# Fitting a minibinder to ATPase subunit F

A tryptophan is the only aromatic residue in a largely hydrophobic binding site on subunit F of the V/A-type H+-transporting ATPase from Saccharopolyspora. Here a 79-residue minibinder is varied against that target.

Target sequence: MGTVVAIGEWARVQGWGLVGVEIRGGEDAAAVQLSWDSLGDDVSVVILTPAAAEALDHRLDGSALPLVAVMPP

Starting binder: DKKIEVELGVLESKKGIFRVTLILDFDKKNKIVKITLLLTDVETGKIVIREEEEAPDDKKKIRKYSKKALIKILDYVLQ

A model of the two together, with the target as the first chain:
């Protein structure tokens, strides 16, 4: 059992905090990439806004973990 | 006694598009909270998963048990 992190624009991801998801800021591509690169080994699922997923692009092509859920536009 | 219903967000996967809803039902007499997470298929309107937990009426405990239920839902969505 790992943990869940959400990365993206605060207005879109803040609600996930109500259920214990760690919210990481991601207002621009550099912030998103930094948040992704700093994820610990204990993270099992990442929830991304569409903009965050776009900013990560090739970084999402890696291994099977963490699992990624993308919010629709 | 009080009931709060909040849409947490919508998730898209190979299985479809799903709405995740948090329902908190506070029992002030017993100082417990019934926690429900619903996964609803957006196209059909049908509830696909209903995960239920019970926690003490304590903010940290509510978040902990809610996260437990959320992980089960995400496991389904991301299969």
């Amino acid at each position: 059992m790992g943990t869940v992190v959400a990365i993206g624009e605060w207005a879109r991801v803040q609600g996930w905090g109500l259920v214990g998801v760690e919210i990481r800021g991601g207002e621009d591509a550099a912030a998103v990439q930094l948040s992704w690169d700093s994820l610990g080994d204990d993270v099992s699922v990442v929830i991304l806004t569409p903009a965050a997923a776009e900013a990560l692009d090739h970084r999402l092509d890696g291994s099977a973990l963490p699992l990624v859920a993308v919010m629709p536009p | 006694d009080k009931k709060i219903e909040v849409e947490l967000g919508v998730l898209e996967s190979k299985k479809g598009i799903f709405r995740v809803t948090l329902i908190l039902d506070f029992d002030k007499k017993n100082k417990i909270v019934k926690i429900t997470l619903l996964l609803t298929d957006v196209e059909t309107g049908k509830i696909v998963i209903r995960e239920e937990e019970e926690a003490p009426d304590d903010k940290k405990k509510i978040r902990k048990y809610s996260k437990k239920a959320l992980i089960k839902i995400l496991d389904y969505v991301l299969q």

Every structure, and every gain, loss or lack of effect described here, is a computational estimate rather than a measurement.

The tryptophan, target W16, shares a helix with L18 and V19, which the binder's first two strands cover. The binder's helix runs from target V19 toward target V45, L67 and A69. Each mutant is made from, and compared with, the baseline, the best design so far. Residues belong to the binder unless marked as the target's.

## Mutant 1: L70→F/L74→M

The helix substitutions L70→F/L74→M are predicted to be neutral, and the baseline stays. F70 presses against target W16, V19, V21 and I47, where leucine makes only light contact. However, M74 loses the close fit to target V4 and V45, and K67 loses its hydrogen bonds to the target. Gains and losses may cancel.

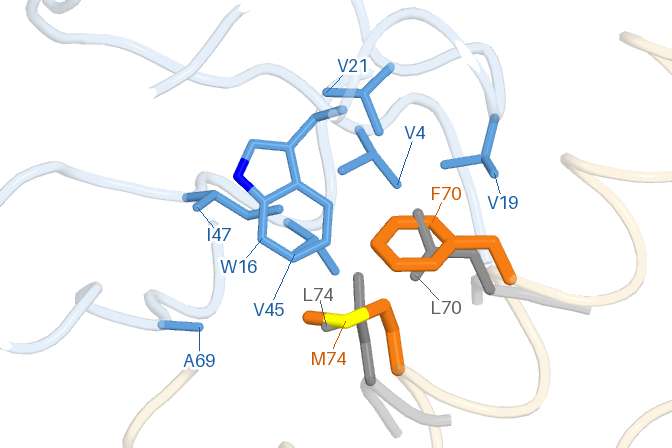
L70→F/L74→M near target W16, V19 and V45, with old side chains gray, new ones orange and target residues blue. The close-ups each come from a single predicted structure, whose polar contacts are dashed; the description keeps to bonds found in a majority of the models.

## Mutant 2: L37→D

L37→D, on the third strand, is expected to reduce affinity sharply and is discarded. The leucine only grazes target V19, and the mutant has no reliable bound structure. So little lost contact hardly explains the result; a charge beside nonpolar groups may be the real cost.

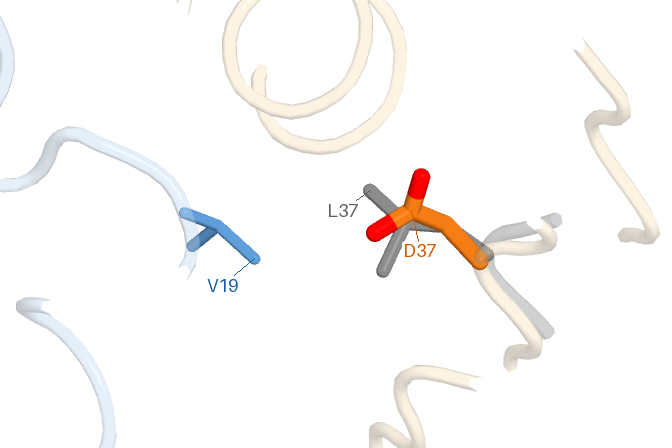
L37→D beside target V19.

## Mutant 3: S66→I/L78→E

With S66→I/L78→E in the helix, the design is far less likely to bind, by the model, and is set aside. In the baseline, S66 rests on target V19, and L78 on target V45, L67 and A69. The mutant cannot be placed with confidence. Glutamate should suit that hydrophobic patch poorly, but crowding by isoleucine could also contribute.

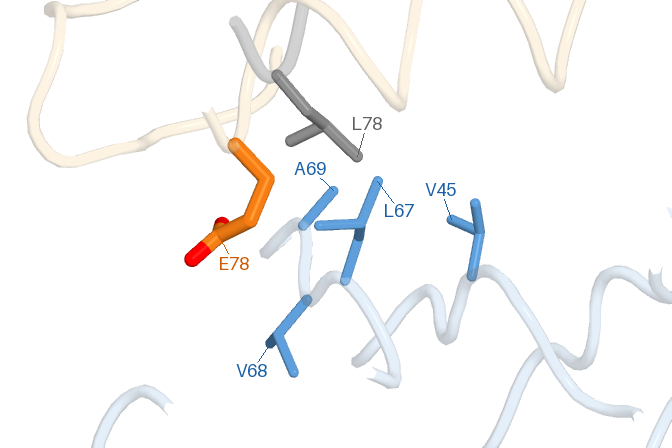
L78→E with target V45, L67 and A69.

## Mutant 4: L24→G/K67→Y

L24→G/K67→Y is predicted to be beneficial and becomes the baseline. On the helix, K67 hydrogen-bonds to target T3 and, through its backbone, to target V19. Y67 instead bonds to the backbone of target V4 and lies against target V4, V19 and G20, while R63 gains contact with target V19.

Tyrosine offers both a flat packing surface and a hydroxyl, making it a plausible source of the gain. Position 24, on the second strand, has no consistent target contact before or after, although an indirect effect remains possible.

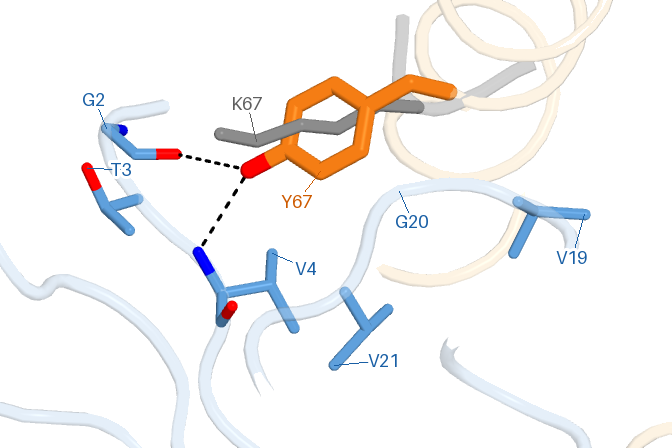
K67→Y with target T3, V4, V19 and G20.

## Mutant 5: Y67→R/L78→K

A large drop in affinity is expected for Y67→R/L78→K, so neither substitution is kept. No dependable complex emerges. Arginine removes the ring lying on target V4, V19 and G20, and lysine puts a charge where L78 meets target V45, L67 and A69. Either charge at position 78 thus accompanies a steep loss, though neither is tested alone.

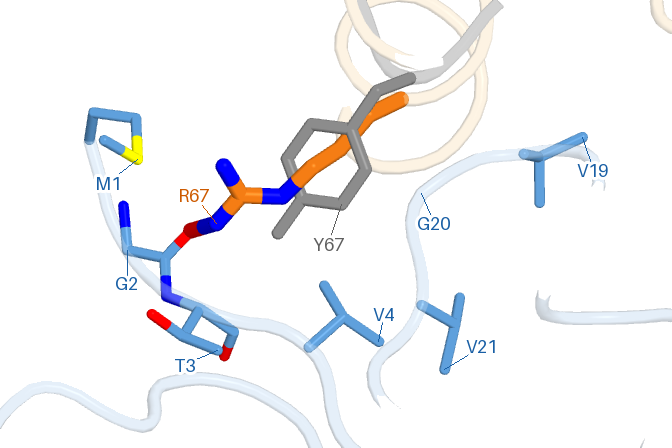
Y67→R with target V4, V19 and G20.

## Mutant 6: L8→R/Y67→L

L8→R/Y67→L is predicted to be strongly deleterious and is dropped. On the first strand, R8 retains leucine's contacts with target W16, L18 and V19 and adds a hydrogen bond to the backbone of target G15. Binder L67 lacks tyrosine's bond to target V4. The new bond may not repay the cost of partly burying arginine's charge, but the two effects cannot be separated.

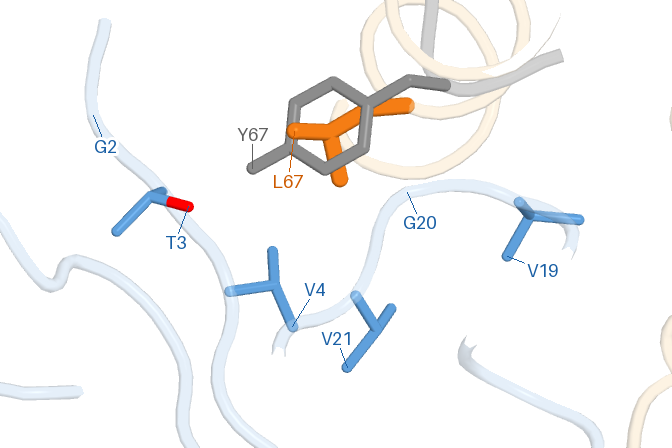
Y67→L with target V4, V19 and G20.

## Mutant 7: L8→W/L11→Y

By the model, L8→W/L11→Y makes binding much less likely, leaving the baseline in place. The binder shifts: W8 meets target V4 and G20 instead of W16 and L18, and Y11 loses leucine's hold on target W16 and I47. The backbone hydrogen bond from E12 to target V70 also disappears. One or both rings may be too bulky for the first strand's original position.

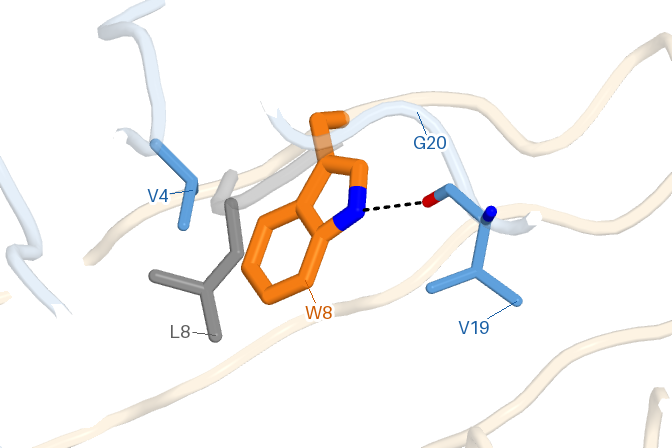
L8→W with target V4, V19 and G20, the old binder superimposed on the new pose.

## Mutant 8: L22→F/Y67→V

L22→F/Y67→V is expected to leave affinity about the same and is not adopted. On the second strand, F22 contacts target V19 as leucine does. V67 keeps only the contact with target G20, but I71 now reaches target V4. Such repacking may compensate, and the tyrosine hydrogen bond appears dispensable in this combination.

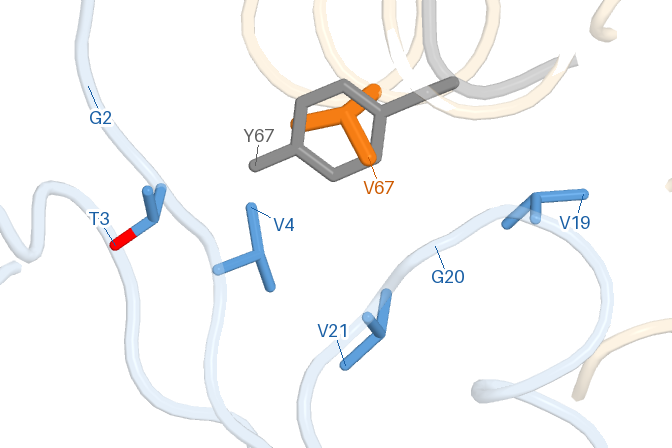
Y67→V with target V4, V19 and G20.

## Mutant 9: S66→G

S66→G is expected to enhance affinity and joins the baseline. Serine sits against target V19, whereas glycine only brushes it, and R63 also loses contact with that valine. The contacts do not explain the gain. Glycine usually destabilizes a helix, but here it may ease a tight approach or avoid burying a hydroxyl.

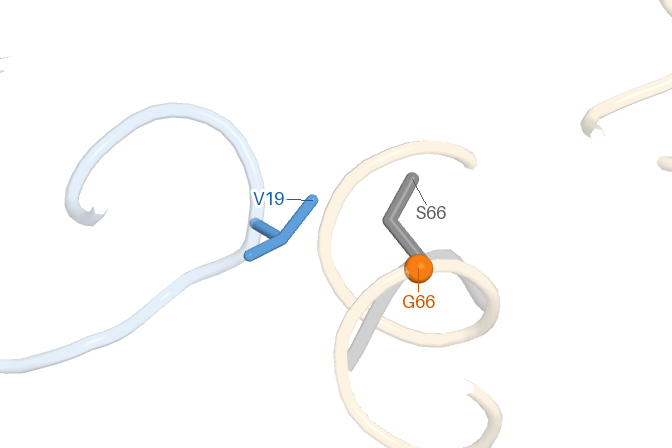
S66→G beside target V19.

## Mutant 10: G66→L/L70→R

The prediction for G66→L/L70→R is strongly deleterious, and the pair is rejected. In the baseline, G66 skims target V19 and L70 covers target W16 and V19; the mutant yields no trustworthy arrangement. Bulk at position 66, charge at position 70, or both could disrupt this nonpolar contact.

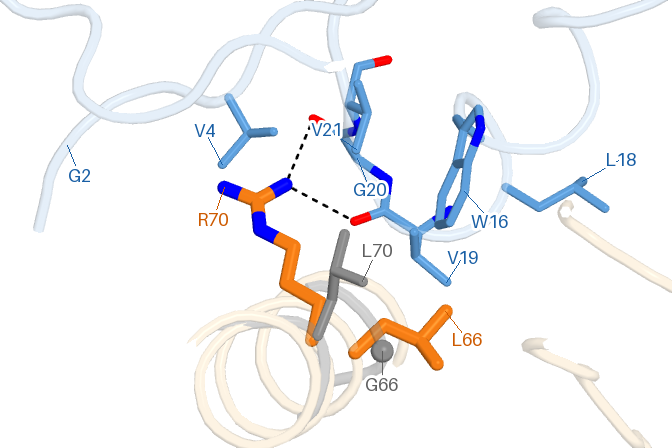
G66→L/L70→R with target W16, L18 and V19.

## Mutant 11: G9→V

G9→V, on the first strand, makes the design far less likely to bind, by the model, and is not retained. Glycine lies lightly against target W16. With valine the binder moves, position 9 grazes target A69, V70 and P72, L8 leaves target L18 and V19, and V10 leaves target P72. There is probably no room for a branched side chain beside the tryptophan.

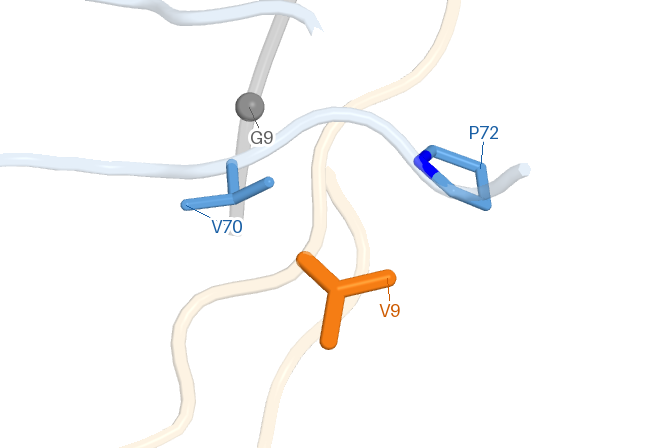
G9→V with target V70 and P72, the old binder superimposed on the new pose.

## Mutant 12: V10→Q/I71→L

V10→Q/I71→L is expected to enhance affinity greatly, and both substitutions are carried forward. On the first strand, Q10 contacts target P72 as valine does, and I17 now joins it. On the helix, L71 settles against target M1, whereas isoleucine only brushes target V4. Extra packing at these edges of the site may explain the gain, but neither substitution can be credited alone.

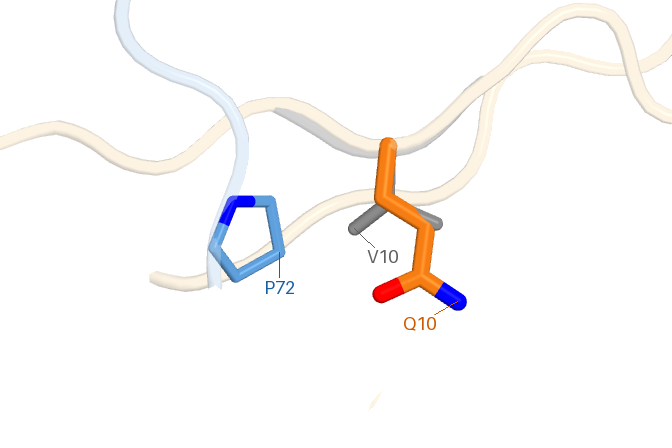
V10→Q beside target P72.

## Mutant 13: L11→R/Y67→M

L11→R/Y67→M is predicted to be highly deleterious, so the baseline stands. L11 normally meets target W16, and Y67 spans target V4, V19, G20 and V21. The mutant has no convincing placement. Since mutant 8 tolerates losing the tyrosine, a charge beside the tryptophan is the likelier cause.

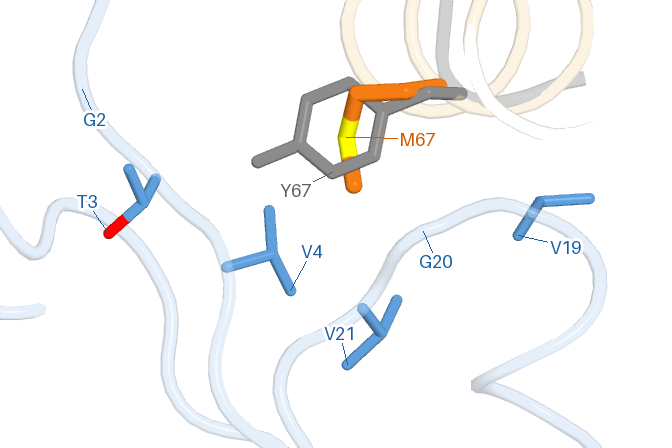
Y67→M with target V4, V19, G20 and V21.

## Mutant 14: L37→N/D75→N

With L37→N/D75→N, binding is about equally likely, by the model, and the baseline is unchanged. The light contacts of L37 with target V19 and of helix residue D75 with target M1 fade. Tolerance of asparagine suggests that charge is the difficulty in mutant 2, although the surrounding sequence differs.

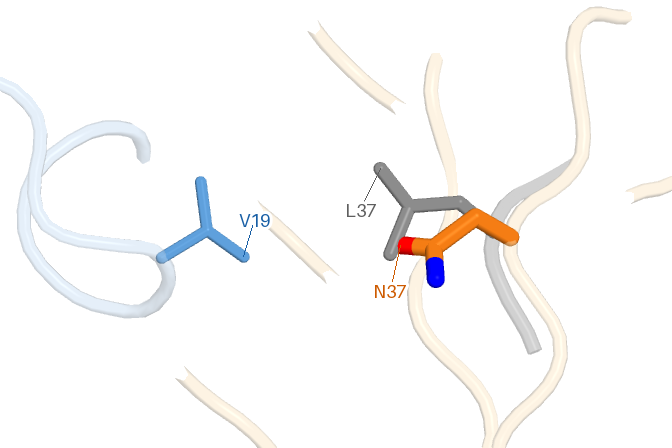
L37→N beside target V19.

## Mutant 15: L11→Y

L11→Y is expected to reduce affinity severely and is discarded. Leucine fits against target W16, whereas tyrosine gives no reliable complex. This substitution could by itself account for the loss in mutant 7. Together with mutant 13, it suggests a snug site suited to a moderate, nonpolar side chain.

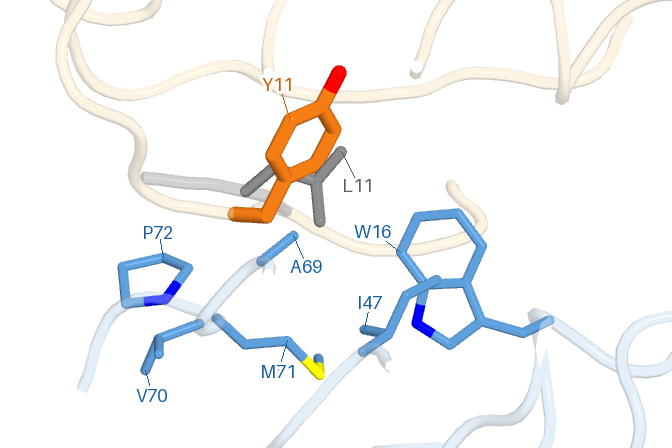
L11→Y with target W16, I47 and A69.

## Mutant 16: L8→M/Q10→L

A neutral effect is predicted for L8→M/Q10→L, which is not carried forward. M8 keeps target W16 and V19 but gives up target G15 and L18, and L10 still meets target P72. Flexible, nonpolar methionine seems an adequate stand-in for leucine, and glutamine's amide appears unnecessary at position 10.

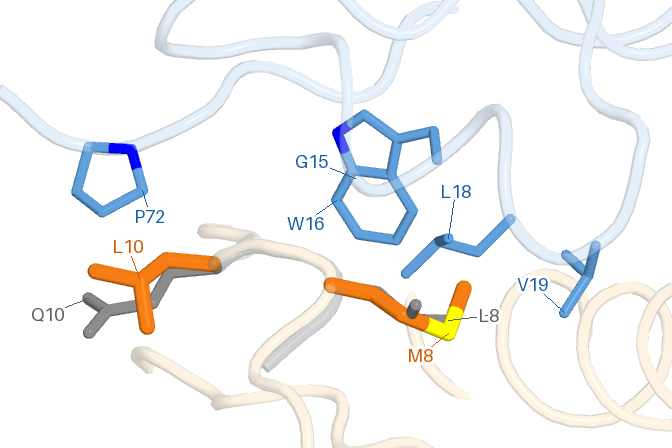
L8→M/Q10→L with target W16, L18, V19 and P72.

## Mutant 17: G66→F/L70→F

G66→F/L70→F is predicted to be strongly deleterious and is rejected. F66 now presses on target V19, and F70 extends beyond target W16 to V19, V21 and I47, while L22 loses target V19. Because F70 is tolerated in mutant 1, crowding at position 66 is the likelier explanation. More contact need not mean a better fit.

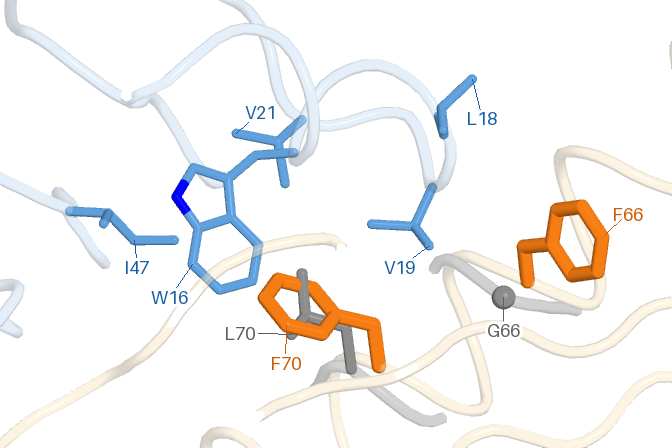
G66→F/L70→F with target W16, V19, V21 and I47.

## What this target wants from a binder

The best design is mutant 12, which carries V10→Q/L24→G/S66→G/K67→Y/I71→L. It has a confidently predicted interface and, by the model, is far more likely to bind than the starting design.

Final binder: DKKIEVELGQLESKKGIFRVTLIGDFDKKNKIVKITLLLTDVETGKIVIREEEEAPDDKKKIRKYGYKALLKILDYVLQ

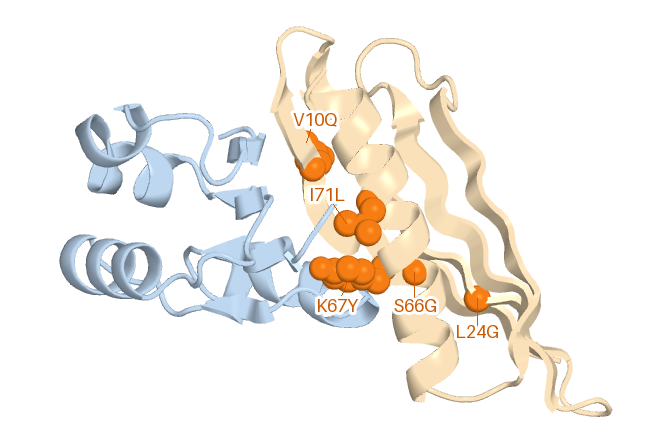
The final complex, with the target pale blue, the binder pale orange and side chains that differ from the start as orange spheres.

The predictions favor a nonpolar cover over target W16, L18 and V19, supplied by binder V6, L8, L11, V20, L22 and L70. Leucine is the preferred residue among those tried at position 11, while methionine at 8 and phenylalanine at 22 or 70 can be tolerated. Glycine is favored at positions 9 and 66, apparently because it lets the binder approach closely.

Around this center, L74 and L78 cover the hydrophobic strands bearing target V4, V45, L67 and A69. Binder Y67 and E12 hydrogen-bond to the target backbone at V4 and V70, respectively, although the tyrosine is not indispensable. The favored design also packs the edges, with Q10 and I17 on target P72 and L71 on target M1.

The predictions argue against bulk at positions 9 and 66, tyrosine at 11 and aspartate at 37. They also disfavor charges at 8, 11, 70 and 78, though that evidence, like the evidence against large residues at 66, comes from paired substitutions.